Scientist: The target is a DUF732 domain-containing protein from Nocardioides: MPRTVLAVPLLALLLTGCSGDSATPGSSGATRSSDASAAPEVRAGLAALYAGDRPGEEDTRNGECFADALLDRVSTAELEEAGVVVGGQVAATSPELEPDLAETWVDAMFSCMDFVEESARAQVAFTKGAVDWREYAACLRAELDEDAVRAAVVGMLSGDWRTPEVAALTDAQAECSAQADPR

The starting binder is a nanobody: EVQLLESGGGEVQPGGSLRLSCAASGFTVKDPFMSWYRQAPGKQREWVSVISSKDKTNYAESVKGRFTISRDNAKNTLYLQMSSLRAEDTAVYYCVRGRNPFIFFFFLFKAYWGQGTLVTVKP

This is the structural model for those sequences.
Amino acid sequence: MPRTVLAVPLLALLLTGCSGDSATPGSSGATRSSDASAAPEVRAGLAALYAGDRPGEEDTRNGECFADALLDRVSTAELEEAGVVVGGQVAATSPELEPDLAETWVDAMFSCMDFVEESARAQVAFTKGAVDWREYAACLRAELDEDAVRAAVVGMLSGDWRTPEVAALTDAQAECSAQADPR
Amino acid sequence: EVQLLESGGGEVQPGGSLRLSCAASGFTVKDPFMSWYRQAPGKQREWVSVISSKDKTNYAESVKGRFTISRDNAKNTLYLQMSSLRAEDTAVYYCVRGRNPFIFFFFLFKAYWGQGTLVTVKP
């Protein structure tokens, strides 16, 4: 029989030569899939996590901006240690973040969007247009400064929901929504 | 697909108690942030309570000490135990699923909502 038969055992040994520990960070396909999974699947998952379950066009653009901005600031390994990425996939729900990662997350978010404008678009959509966008946004800017908003969002991401900053932000959103709704 | 089915609403006298249930399907209630919202007649929906994947809870000031959010992961069900009910607690109560606490607290338009269950506290 041709020498081709002798090559089959070699290929099988290569494929089964995975030692189980770190030995086969994947066969070539798994390695490439792992690298591709680390970058493209992680980016898509972060974008979707930000954009939500039923995103509009603007939510999709902001999610993609956020994913790129976050990945410019942190490694996939850091996201894996935080539980944001599990098994090469972005978790279905954002975990509580350590304070340093929460700060970086907020930096990425605010590089892509204005919080007051995003909050205003959300309130208009939630109230089916009853909230006046400009009045709501002006009310929020009058009630909160950037540092207060940043501290509140960091608190929410890190599981510190009972801080004065979180309370101030949520109270301002409720008050400004009511003020901007002529009924 | 994701579904949230509220039940346990009804009529109750002031000072009475009710337990609301939210049966979830299409996801595990442990994983996302789960919340209760309510909407009184003629008012906007308002937040009532939240529970995180790590069982951290928080409540609107108006219900602290009277309401308790909990879940049973084996039954995939979220609960709201309501006690010392008052006329101002009359509302439709909604079970809400949020994947991201940022969206959940600040941008409600992207959460999944149940159909709601009516609670009426008689005068």

Where do they meet?

Colleague: I number each chain sequentially, without an antibody scheme. Phenylalanines in the binder's CDR3 loop cover a helical patch including target F115, V153 and M156. CDR1 and CDR2 surround target W161, the framework meets target F126, and basic side chains pair with target D53, D59 and E96. These structures and all the binding effects, however plausible, are computed rather than measured.

Scientist: Characterise the outcome of the binder swap F109W.

Colleague: Impaired binding is predicted. F109 rests on target A122, whereas tryptophan reaches target L49, W105 and the A91 to P95 stretch. The pose shifts and contacts elsewhere disappear, which may outweigh the new ones.

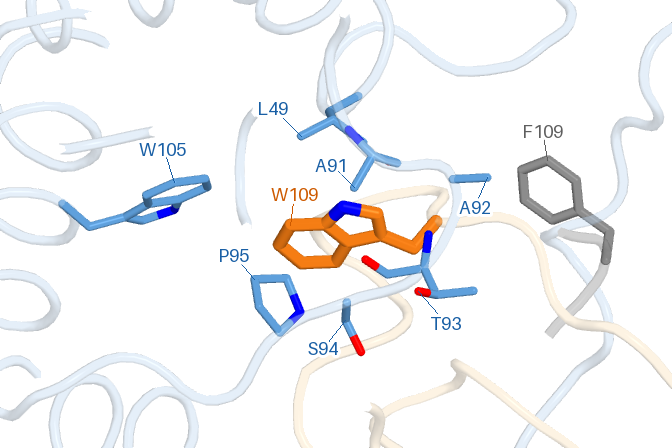
F109W, old side chain gray and new orange, with target L49, T93 and W105 in blue. Dashes in these pictures mark polar contacts in a single prediction; some don't hold up in repeat predictions, and the text doesn't count them.

Scientist: Is a candidate with F33K, K56R, N100Q and F109N likely to hurt the interaction?

Colleague: Yes, severely, according to the prediction. No reliable pose emerges. Losing the rings against target W161 and A122 could be responsible, but no swap is isolated.

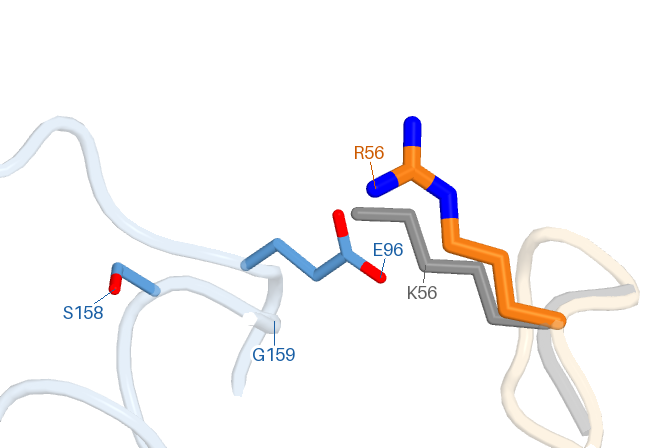
K56R with target E96, S158 and G159.

Scientist: Is complex formation favoured or disfavoured by F33V, F105Y, L108M and K110Y?

Colleague: Strongly disfavoured in the model, with no dependable placement. The original residues touch target W161, M156 and F126 and form a salt bridge to target D59, so several anchors change together.

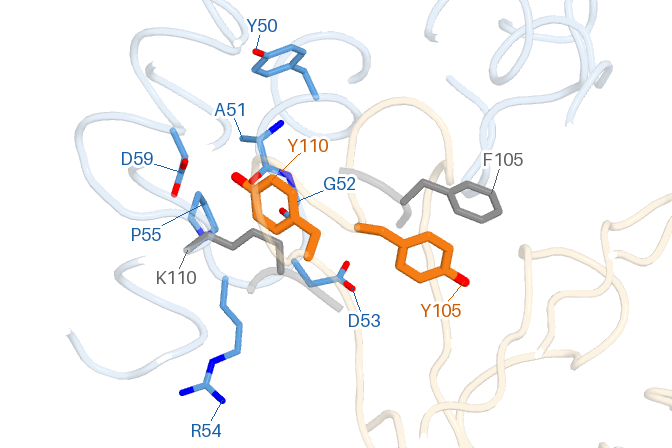
K110Y and F105Y with target Y50, R54 and D59.

Scientist: Describe the outcome of F105V alone.

Colleague: Predicted binding is greatly impaired. F105 lies against target M156 and W161. The new pose is uncertain, but valine is probably too short to fill that space.

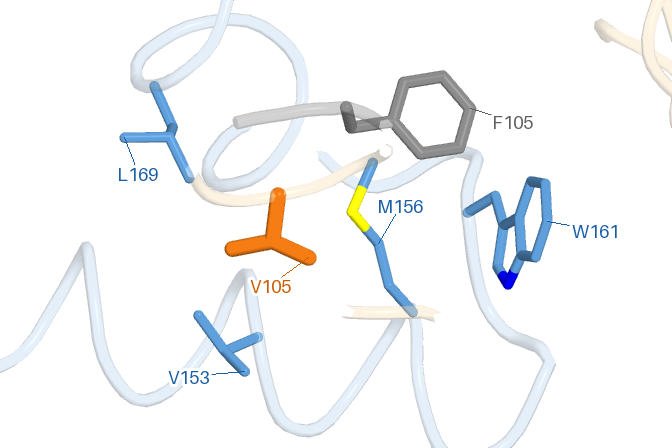
F105V with target V153, M156, W161 and L169.

Scientist: Does F106P hurt?

Colleague: Yes, it is expected to. F106 sits among target F115, V153, M156 and L169. Proline removes the ring and constrains the backbone, either of which might explain why no clear pose forms.

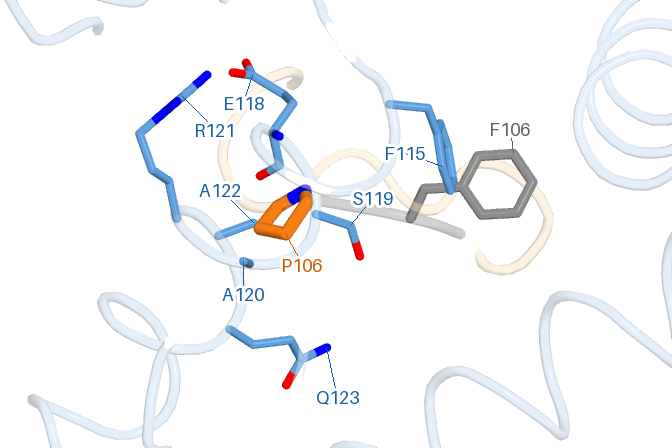
F106P with target F115, E118 and A122.

Scientist: Do K54R, T57E, R99V and F106W favour or disfavour the complex?

Colleague: They are predicted to disfavour it, leaving the pose unresolved. Valine cannot reproduce R99's salt bridge to target D53, though the other swaps may also matter.

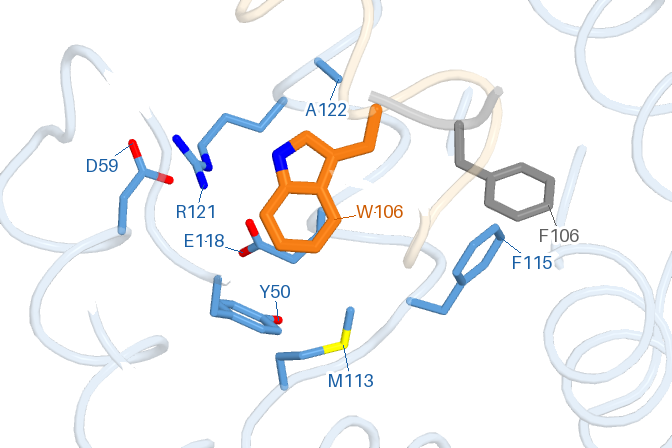
F106W with target Y50, M113 and F115.

Scientist: What is the outcome of D31F?

Colleague: Weaker predicted binding, without a trustworthy pose. D31 hydrogen-bonds to target T93 through its backbone, which phenylalanine could also do, so that contact doesn't explain it.

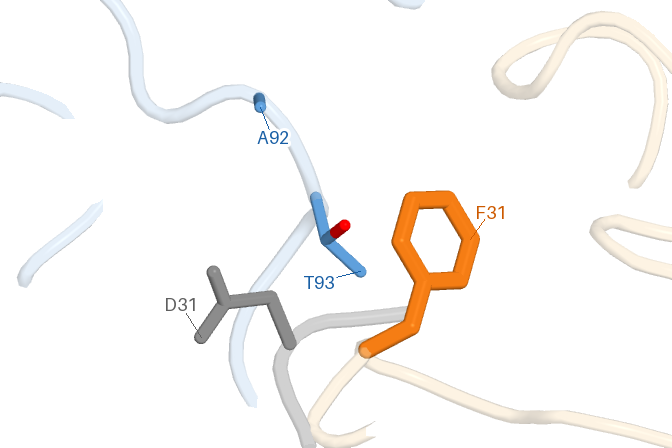
D31F with target A92 and T93.

Scientist: Is P32Y likely to hurt?

Colleague: No, it is predicted to help, and this candidate replaces the start as the working design. Tyrosine, like proline, leans on target T93. Binder F33, R99 and P101 gain contacts with target T93, L49 and M156 respectively, while binder F102 loses some. The benefit may come from neighbouring loops settling differently.

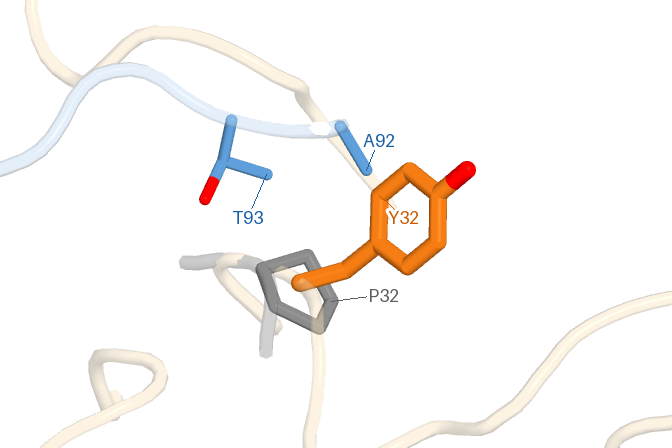
P32Y with target A92 and T93.

Scientist: Is the complex favoured or disfavoured by adding K56R, N58L, F102L and F107L?

Colleague: Strongly favoured in the prediction, and all four join the working design. R56 keeps the salt bridge to target E96 and adds packing against target W161, which position 58 still touches. L102 trades target Y50 for V153 and M156, while L107 leaves target E118 and only grazes target Y50. Arginine's flat end and leucine's nonpolar surface plausibly suit the tryptophan ring, but no single swap can take credit.

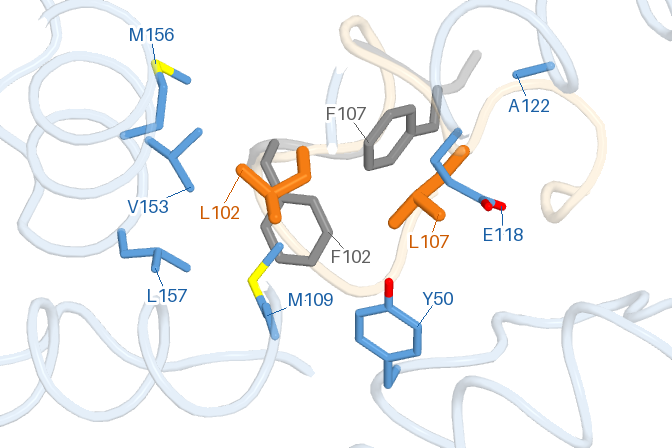
F102L and F107L with target Y50, M109, E118 and V153.

Scientist: Characterise the candidate with L58V, P101Y, F104W and F109I.

Colleague: Modelled binding is far poorer than the working design's, with no settled pose. Binder P101 fits against target M156, L157 and W161, and binder F104 against target M156 and T170. Larger rings might crowd that patch.

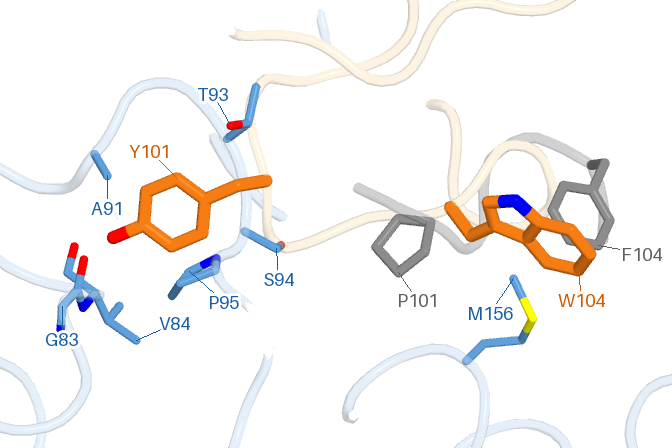
P101Y and F104W with target T93, P95 and M156.

Scientist: Would Y32F, S52G, P101L and F104D hurt the interaction?

Colleague: Yes, the predicted loss is large. The pose shifts, and positions 32 and 52 only brush target T93 and W161. L101 leaves the hydrophobic patch, and D104 finds no lasting partner. A charge probably suits target M156 poorly, though packing erodes at every edited position.

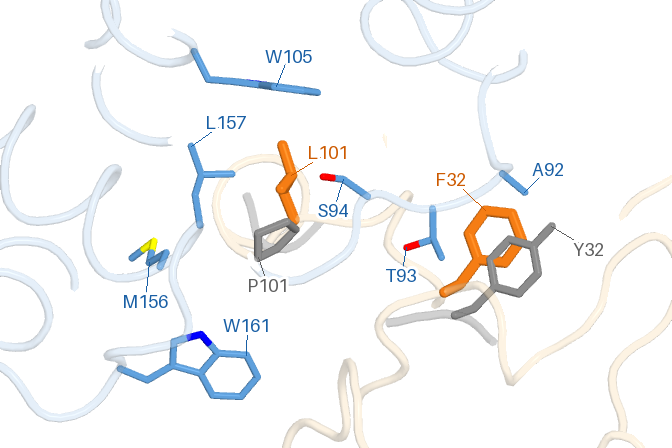
P101L and Y32F with target T93, M156 and W161.

Scientist: Does Y112N favour or disfavour binding?

Colleague: It disfavours it in the model. Tyrosine lies across target D53 and R54, while asparagine hardly reaches D53, and some packing elsewhere goes too. The ring's broad surface seems useful even beside charged residues.

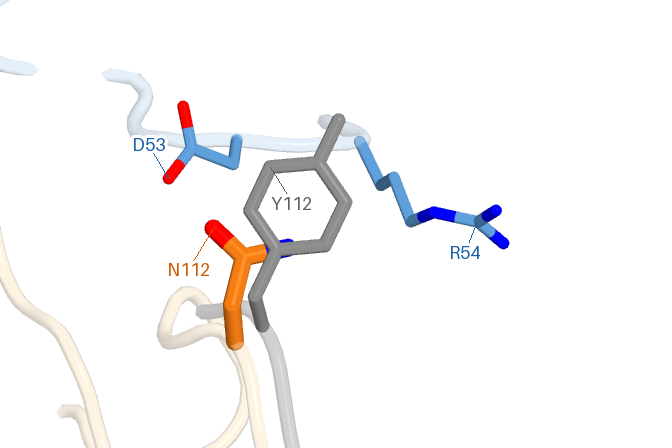
Y112N with target D53 and R54.

Scientist: Describe the outcome of F33Y, S52E, F106L and L107F.

Colleague: Binding is predicted to weaken. Y33 exchanges packing on target T93 for a hydrogen bond to the target's S94 backbone, and E52 still touches target W161. L106 keeps target F115 but changes its other partners, and F107 regains target E118. Contacts lost elsewhere, with target F126, T127 and E96, may tip the balance.

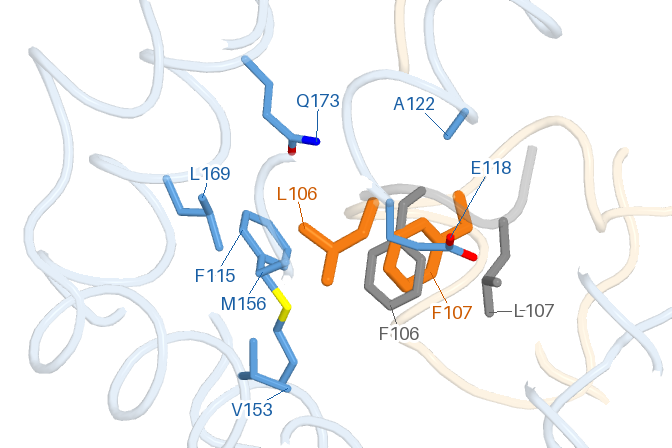
F106L and L107F with target F115, E118 and L169.

Scientist: Is V50I likely to hurt?

Colleague: No, it is expected to help, and it enters the working design. Both side chains touch target W161, and isoleucine's extra carbon probably makes a snugger fit. Binder R99 also gains a hydrogen bond to the target's A91 backbone.

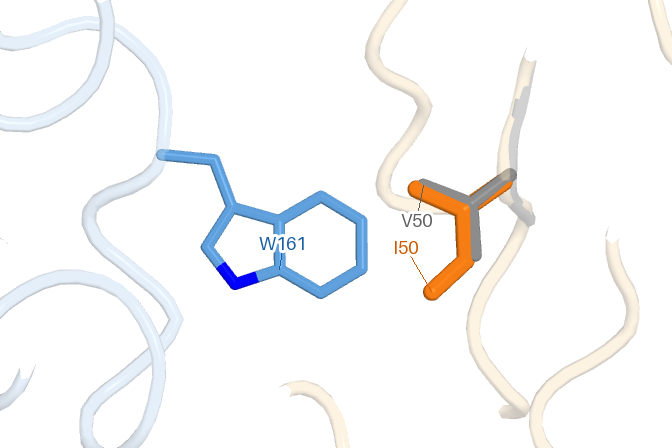
V50I with target W161.

Scientist: Is complex formation favoured or disfavoured by D31L?

Colleague: Disfavoured, by prediction. The backbone bond to target T93 survives, so the contacts give no explanation. Since phenylalanine also fares worse, this position may prefer a polar or charged side chain.

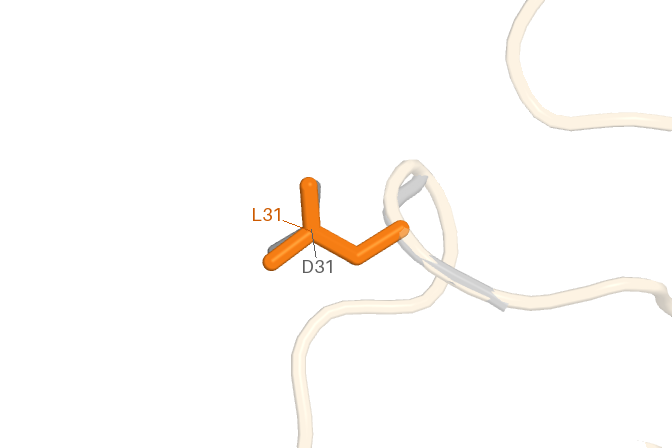
D31L, with no target residue near enough to draw.

Scientist: Characterise the outcome of R99T, N100Q, L102F and F109N.

Colleague: Computed binding is impaired. T99 keeps the backbone pairing with target S94 and bonds to target L49, but loses arginine's packing and its bonds to target A91 and A92. Q100 loses its bond to target L49, N109 loses target A125, and F102 keeps leucine's partners. The thinner network around positions 99 and 100 is a plausible cause.

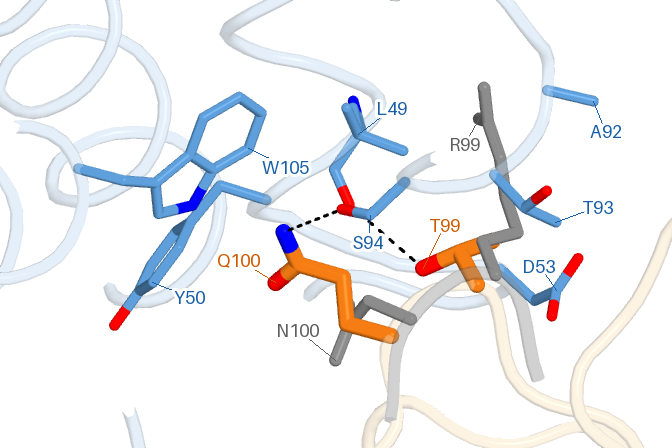
R99T and N100Q with target L49, D53, A92 and S94.

Scientist: Which design is best overall?

Colleague: The one carrying P32Y, V50I, K56R, N58L, F102L and F107L, with a confidently modelled interface and far better predicted binding than the start: EVQLLESGGGEVQPGGSLRLSCAASGFTVKDYFMSWYRQAPGKQREWVSIISSKDRTLYAESVKGRFTISRDNAKNTLYLQMSSLRAEDTAVYYCVRGRNPLIFFFLLFKAYWGQGTLVTVKP

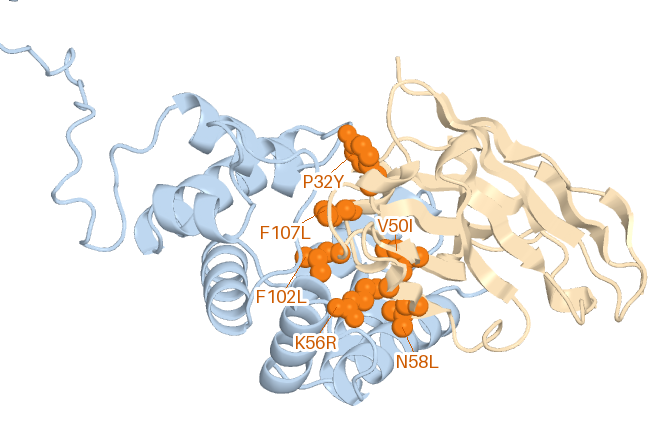
The final complex, target pale blue and binder pale orange, with side chains that differ from the start as orange spheres.

Scientist: What does this target want from a binder?

Colleague: The predictions favour enclosing target W161 with binder F33, I50, S52, L58 and R56, the last also pairing with target E96. For the hydrophobic helices, they favour compact P101, nonpolar L102 and phenylalanines at binder positions 104, 105, 106 and 109. Along the target's loops, they favour binder Y32 against target T93, binder R97 and Y112 beside target D53, and a long, hydrogen-bonding arginine at binder position 99.

Single swaps argue against valine at 105, proline at 106, tryptophan at 109, asparagine at 112 and greasy side chains at 31. Grouped swaps suggest, less firmly, avoiding bulk at 101 or charge at 33 and 104. Overall, the predictions favour refining the fit while keeping the central aromatic contacts.